Q: The target is the C-terminal domain-containing protein of the Tdi1 family of T6SS immunity proteins, from Asticcacaulis: MRDIIQKEWGWLGFEVDQVMAVNAFGNVLFRSLDGQYRRICPEDLLCEPIARDDANYRLVLQDADFQVDWKMERLVEMARDTIGDLHEGYSYCLKLWTPLGGEYAVDNIAQAPTDQVMASAGHVAFHIKDVPNGGQIQLKVVD

The starting binder is a nanobody: DVQLQASGGGSVQAGGSLRLSCVASQNINSFWYTGWYRQVPGSQRERVALISNAIINYAGSVEGRFTISRDNAKNSIYLQMNNLKPEDSAVYYCRAANVASYWGQGTQVTVSS

The two are predicted to dock like this:
């Protein structure tokens, strides 16, 4: 996981130190070498800072709303009920990413190897930052 | 500096409806999630509803009666409250969060039996 994040998402200008957590949708929490913590949401083609240091990260993890958003429990239950349990090493994912017009809907959910989910999203995120897909895709600026 | 302005509170009889609004001074798409909370004097603030790109979550006590929504063009977050009960009486606060957390000033909801 670390090497894939660095290879496919490192164009955002960070160096990966440690992977902290992975959820059922292949979202990853990781620490970069600058001491910041970041979340990758492959389904949204998005990588954002979530904490500036270790102390801030602990407070973020204690926030009940962060935990509700991180666990994505209702969406995971819908995915499991529709396409079954995850295979070992797999994550749920969207067939069409949200910046390309995909929706959080059961007919847009699949599963794939977690490493492929991470790598494919990073690759697409890099390429669409310079070339608008359909002329209406907007990447979130992480600052 | 992000500011949130909450409105739409008031007094209604049990079974009535209210719609709360919260207007952000910045684009609400820049937040990880937004939500509504409520607080009765002497108690801790509790989550009522939460909305993000991926999820909508309700407290069990309001599920089926309350609906959270947002309008990105108006930088606004809404809470439609139907079939109100006296136990829903509280100050309602909106919240928006990213690296930092921002709170509205609150709006009073009073439900009489």
């Amino acid at each position: 996981m670390r090497d894939i994040i660095q290879k496919e998402w490192g164009w955002l200008g960070f160096e990966v130190d440690q992977v902290m957590a992975v959820n059922a949708f292949g979202n990853v929490l990781f620490r970069s070498l600058d001491g910041q913590y970041r979340r990758i949401c492959p389904e949204d083609l998005l990588c954002e800072p979530i904490a500036r240091d270790d102390a801030n990260y602990r407070l973020v993890l204690q926030d009940a709303d962060f935990q509700v958003d991180w666990k994505m429990e209702r969406l995971v239950e819908m995915a499991r009920d529709t396409i079954g349990d995850l295979h070992e090493g797999y994550s749920y994912c969207l067939k069409l990413w949200t910046p390309l017009g995909g929706e959080y809907a059961v007919d847009n959910i699949a599963q794939a190897p977690t490493d492929q989910v991470m790598a494919s999203a990073g690759h697409v995120a890099f390429h669409i930052k310079d070339v608008p897909n359909g002329g209406q895709i907007q990447l979130k600026v992480v600052d | 500096d992000v500011q949130l302005q909450a409105s739409g509170g008031g007094s209604v009889q049990a079974g009535g409806s209210l719609r709360l609004s919260c207007v952000a001074s910045q684009n609400i798409n820049s937040f990880w999630y937004t939500g509504w909370y409520r607080q009765v004097p002497g108690s801790q603030r509790e989550r009522v509803a939460l909305i993000s790109n991926a999820i909508i979550n309700y407290a069990g006590s309001v599920e089926g009666r309350f609906t959270i929504s947002r309008d990105n063009a108006k930088n606004s977050i809404y809470l439609q409250m139907n079939n109100l009960k006296p136990e829903d009486s509280a100050v309602y606060y909106c919240r928006a969060a990213n690296v930092a957390s921002y709170w509205g000033q609150g709006t009073q909801v009073t439900v009489s039996s």

How does it sit?

A: Numbering runs sequentially along each chain, with no antibody scheme. Every structure and binding outcome here is computed rather than measured.

The nanobody covers an acidic, partly helical surface. In CDR1, W32 lies against target I50, and Y33 against target D65, F66 and D69. In CDR2, S52 hydrogen-bonds to target D69, while L50, A54, I55 and N57 rest on a patch comprising target D65, V68, M72 and Y104. CDR3's R95 forms salt bridges with target D63 and D65. From the framework, Y37 and R47 also engage target D65, and E63 pairs with target R74.

Q: The first step edits the binder with N57→R, where asparagine rests on target V68. What happens?

A: The calculation disfavors it, so the starting design remains the current lead. The pose shifts, and the arginine pairs with target D44 and hydrogen-bonds to Y104, but also approaches target R39. Repulsion or the shift itself may outweigh the new bonds.

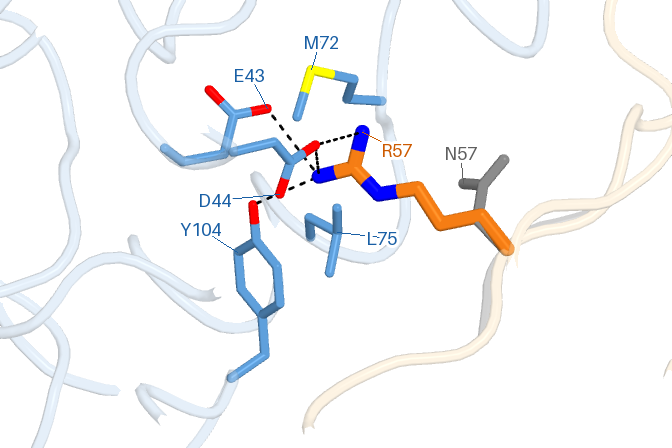
N57→R near target D44, M72 and Y104, with the old binder laid onto the new pose (old side chain gray, new orange, target blue). Here and below, any dashes link polar atoms that lie close in one sampled model; the text follows the consensus of the predictions, so the two can differ.

Q: What about L50→I with N53→I? The leucine touches target D65 and V68; the asparagine grazes target D44, Y104 and K140.

A: The pair is computed to be strongly unfavorable, with no reliable pose. Isoleucine's branching may fit poorly at 50, or its hydrocarbon may suit the polar surroundings of 53 badly.

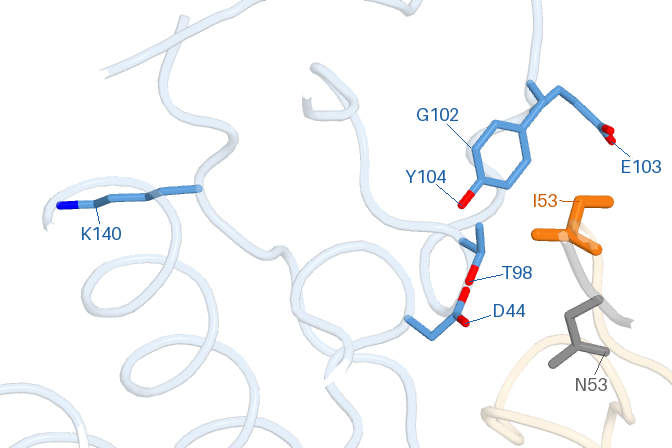
N53→I with target D44, Y104 and K140.

Q: And S52→Q with R95→K? Serine bonds to target D69, and arginine to target D63 and D65.

A: These are heavily disfavored, and the binder cannot be placed with confidence. Glutamine needs more room, and lysine may bridge two carboxylates less well than arginine does. Either could be responsible.

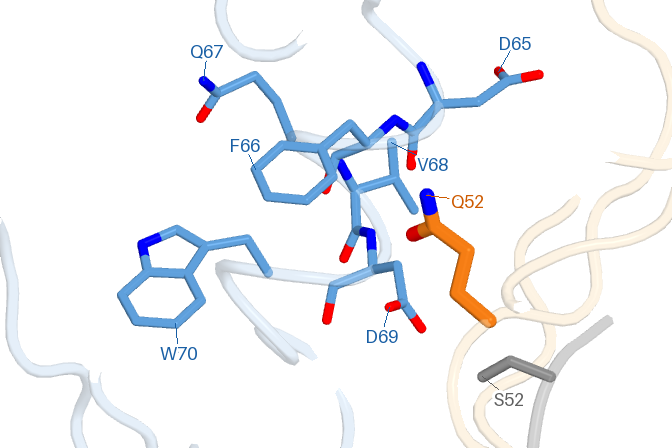
S52→Q laid onto the earlier pose, near target D65, V68 and D69.

Q: In CDR1, W32 touches target I50, and Y33 lies on target D65, F66 and D69, hydrogen-bonding to the F66 backbone. How do W32→Y and Y33→T fare?

A: The calculation goes sharply against them and yields no dependable pose. Both edits shrink an aromatic side chain or remove its ring, probably costing packing surface.

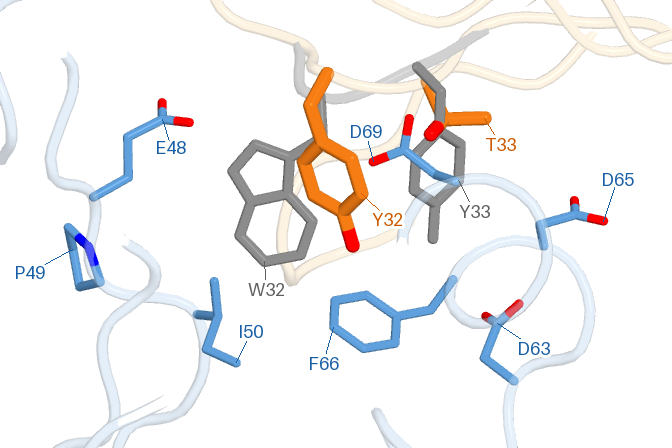
W32→Y and Y33→T laid onto the earlier pose, with target I50, D65, F66 and D69.

Q: What does N53→R do where asparagine only brushes target D44, Y104 and K140?

A: It is strongly favored and becomes the current lead. The arginine makes only light contact with target D44, L46, E48 and Y104, while binder I55 gains packing on target D69. A positive charge near two acidic residues plausibly explains the gain.

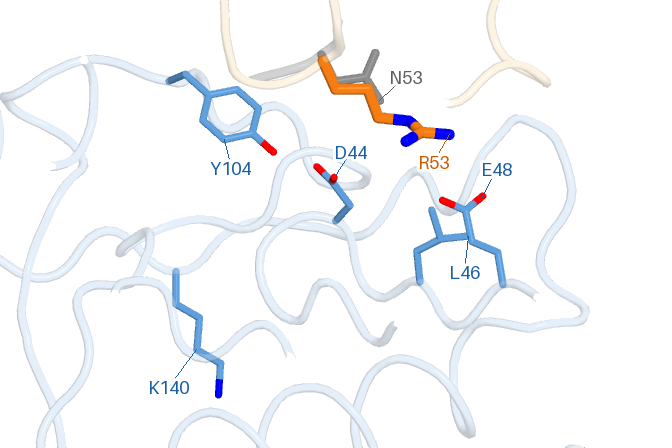
N53→R with target D44, L46, E48 and Y104.

Q: With R53 carried forward, how does S52→N compare, given serine's hydrogen bond to target D69?

A: It is computed to be very unfavorable, leaving the pose uncertain. Asparagine can also donate hydrogen bonds, so serine's small size or exact geometry probably matters.

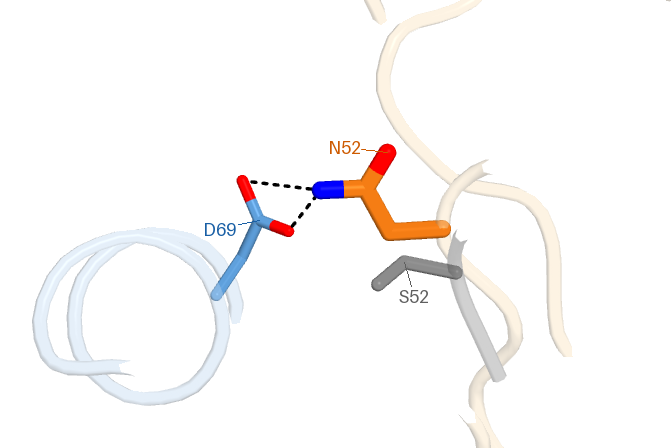
S52→N beside target D69.

Q: What about Y33→S, replacing the ring that lies on target D65, F66 and D69?

A: The calculation disfavors it by a wide margin, and no convincing pose emerges. Serine keeps a hydroxyl but likely cannot fill the ring's space.

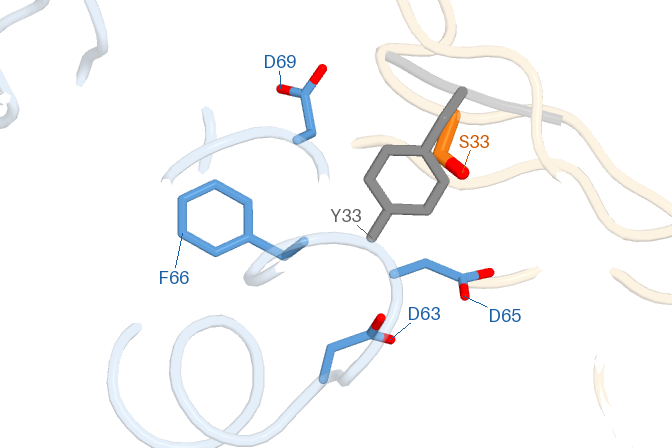
Y33→S with target D65, F66 and D69.

Q: Two of those three neighbors are acidic. And Y33→R?

A: This too is strongly disfavored, without a trustworthy pose. Complementary charge apparently cannot substitute for a flat aromatic face here.

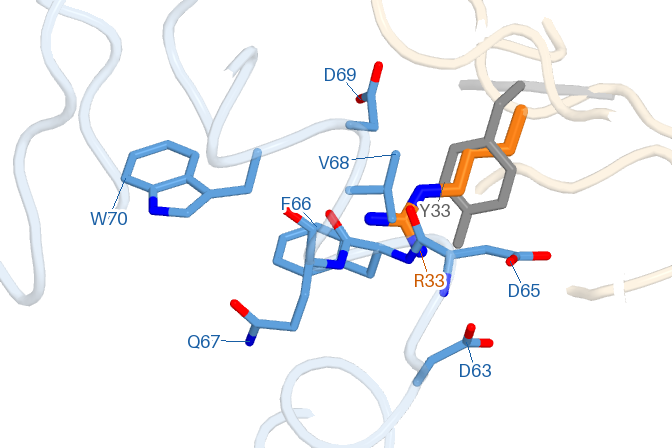
Y33→R laid onto the earlier pose, with target D65, F66 and D69.

Q: Binder I55 sits against target D69 and M72. What comes of I55→H?

A: The edit is computed to be highly unfavorable. Histidine keeps both neighbors, hydrogen-bonds to target D69 and reaches L75. Elsewhere, binder W32 and the Y58 backbone gain hydrogen bonds and R47 meets target V68, but W32 loses the packing on target F66 that it has in the current lead. These contacts do not clearly explain so large a penalty.

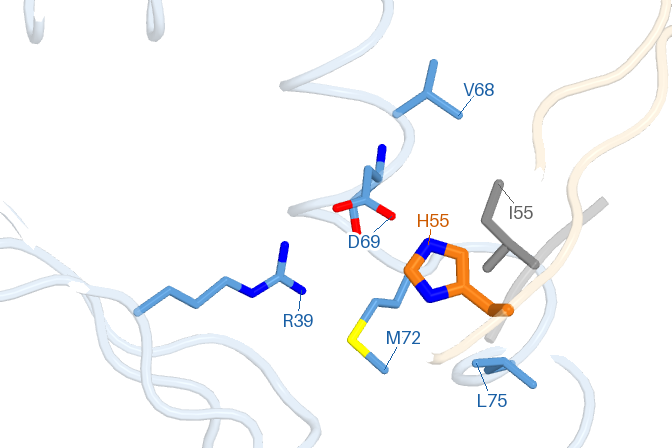
I55→H with target D69, M72 and L75.

Q: How about Y33→P with S52→R, changing both the ring on target D65, F66 and D69 and the serine bonded to D69?

A: They are heavily disfavored, and the prediction settles on no clear pose. Ring loss, proline's backbone constraint and crowding at 52 could each contribute.

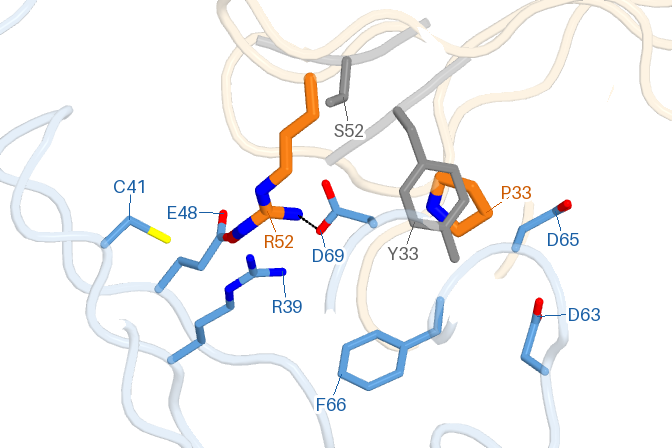
Y33→P and S52→R with target D65, F66 and D69.

Q: In CDR3, A100 has no consistent target contact. What does A100→D do?

A: It is favored by the calculation and joins R53 in the current lead. The aspartate forms a salt bridge with target R52. Binder V99 also gains packing on target P49, and W32 hydrogen-bonds to that proline's backbone. The charge pair probably anchors this edge of the interface.

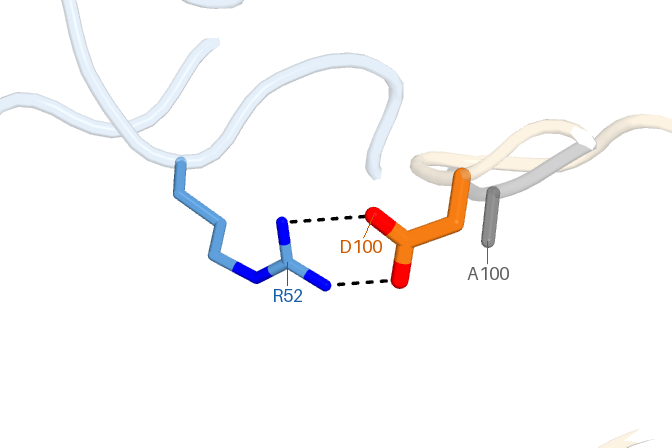
A100→D beside target R52.

Q: What if S52→H replaces the binder serine that bonds to target D69?

A: The result is computed to be strongly unfavorable, with no credible placement. As with asparagine, a larger polar group seems unable to do serine's job.

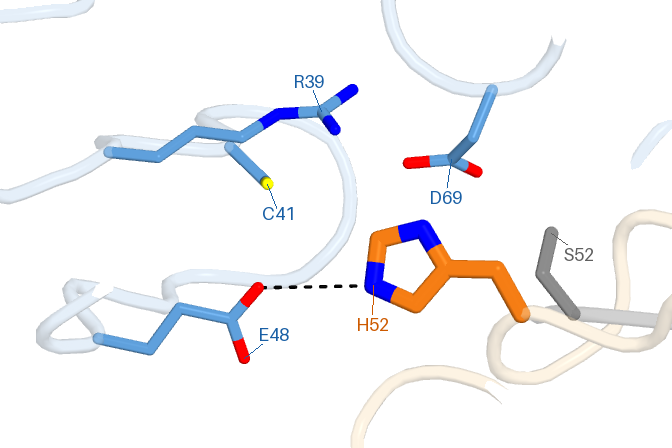
S52→H with target R39, E48 and D69.

Q: And S52→R with I55→M? Both old residues meet target D69, and the isoleucine also touches M72.

A: The calculation weighs heavily against the pair. Arginine forms a salt bridge with target D69 but comes close to target R39, and methionine touches target L75 instead of the old partners. Binder W32 loses target V60, and R53 loses a salt bridge it has by now with target E48. The longer side chains may disturb neighboring contacts.

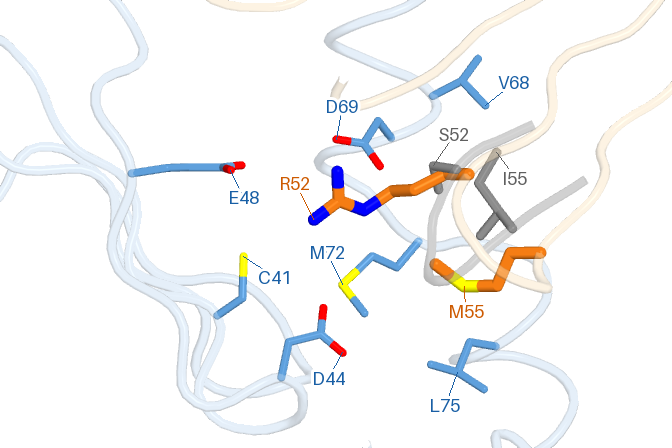
S52→R and I55→M with target E48, D69, M72 and L75.

Q: W32 now covers target E48, I50, V60 and F66 and bonds to the P49 backbone, while D100 pairs with target R52. How do W32→F and D100→S fare?

A: Together they are disfavored. Phenylalanine retains only target E48 and I50 and lacks tryptophan's hydrogen-bonding NH. Serine merely skims target R52. Both losses plausibly count, in unknown proportion.

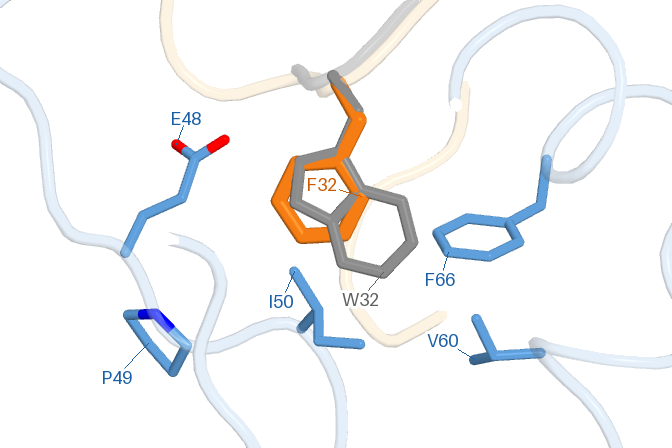
W32→F with target E48, P49, I50, V60 and F66.

Q: What about R53→V with D100→Y? The arginine currently bridges target D44 and E48, and the aspartate pairs with target R52.

A: They are computed to be very unfavorable, and no firm pose results. Both charges disappear, which likely removes anchors at two separate sites.

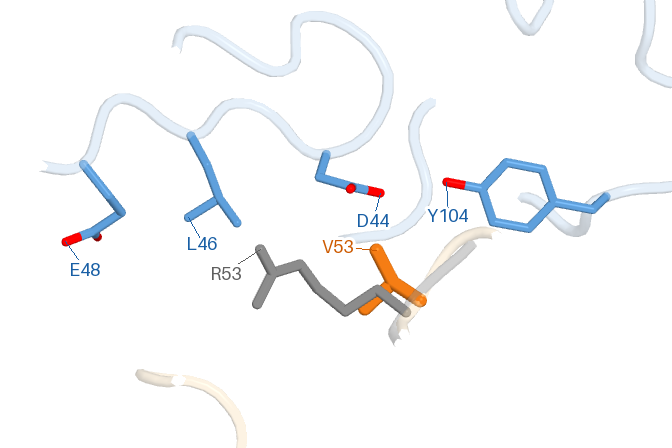
R53→V with target D44, L46, E48 and Y104.

Q: L50 rests on target D65 and V68, and I55 on target D69 and M72. What happens with L50→Y and I55→N?

A: The calculation strongly disfavors the combination. Tyrosine lies on target V68 and D69, while asparagine only glances off target V68 and R74. Binder W32 loses target V60, and N57 loses target V68. Extra bulk at 50 or lost nonpolar surface at 55 may loosen the fit.

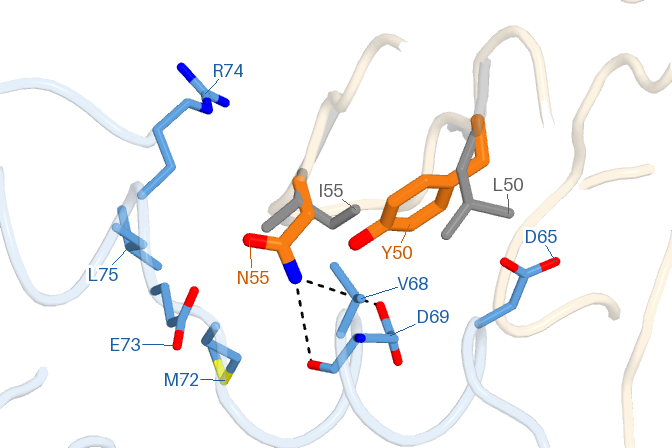
L50→Y and I55→N with target D65, V68, D69 and M72.

Q: And N29→D with Y33→F? The asparagine has no regular target contact; the tyrosine lies on target D65, F66 and D69 and bonds to the F66 backbone.

A: The pair is computed to be favorable, and both edits enter the current lead. Phenylalanine keeps all three packing partners without the hydrogen bond, suggesting that the ring matters more than the hydroxyl. D29 makes no steady contact either. The contacts do not explain the gain, and neither edit can be credited alone.

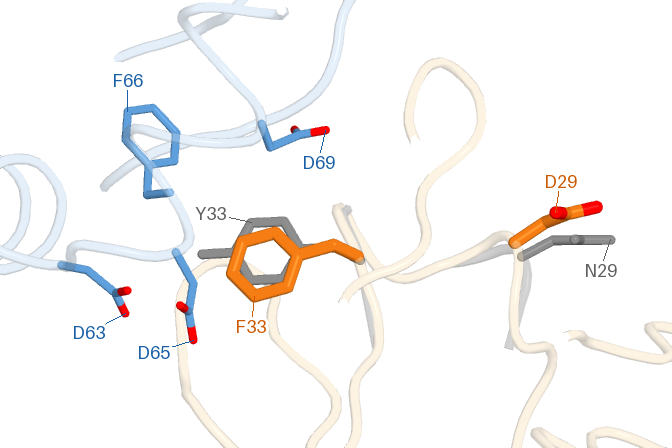
N29→D and Y33→F, with target D65, F66 and D69.

Q: How about F33→R with R53→L, replacing the ring on target D65, F66 and D69 and the bridge to target D44 and E48?

A: They are sharply disfavored, with no reliable pose. Arginine at 33 is already disfavored alone, and losing the charge at 53 may add to the penalty.

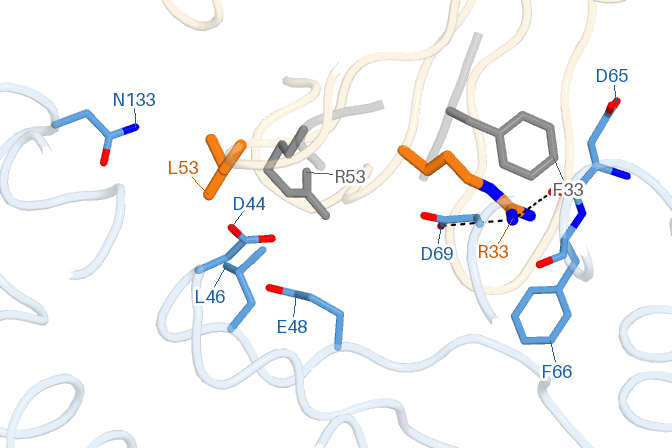
F33→R and R53→L with target D44, E48, D65, F66 and D69.

Q: Which design comes out best overall?

A: The one carrying N29→D, Y33→F, N53→R and A100→D. The calculation strongly favors it over the start and predicts its interface with confidence. Its sequence is: DVQLQASGGGSVQAGGSLRLSCVASQNIDSFWFTGWYRQVPGSQRERVALISRAIINYAGSVEGRFTISRDNAKNSIYLQMNNLKPEDSAVYYCRAANVDSYWGQGTQVTVSS

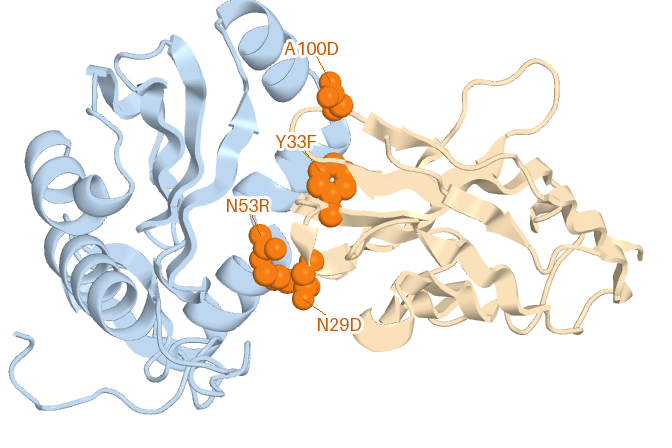
The whole final complex, with the target pale blue, the binder pale orange and the side chains that differ from the start as orange spheres.

Q: So what does this target want from a binder?

A: The predictions favor an aromatic core with precisely placed charges around it. Binder position 33 wants a phenylalanine or tyrosine ring against target D65, F66 and D69, and position 52 a small serine bonded to D69. Arginine at 53 suits target D44 and E48, aspartate at 100 suits target R52, and isoleucine at 55 suits target M72.

The favored designs also keep W32 over target I50, V60 and F66, L50 by target V68, and R95 on target D63 and D65, though these change only in paired edits. Binder Y37, R47 and E63 hold their polar contacts but are untested.

The predictions argue against losing the ring at 33, enlarging 52, or putting histidine at 55. They also discourage adding arginine simply because the surface is acidic: it is favored at 53, but disfavored at 33, where it replaces a ring, and at 57, where it approaches target R39.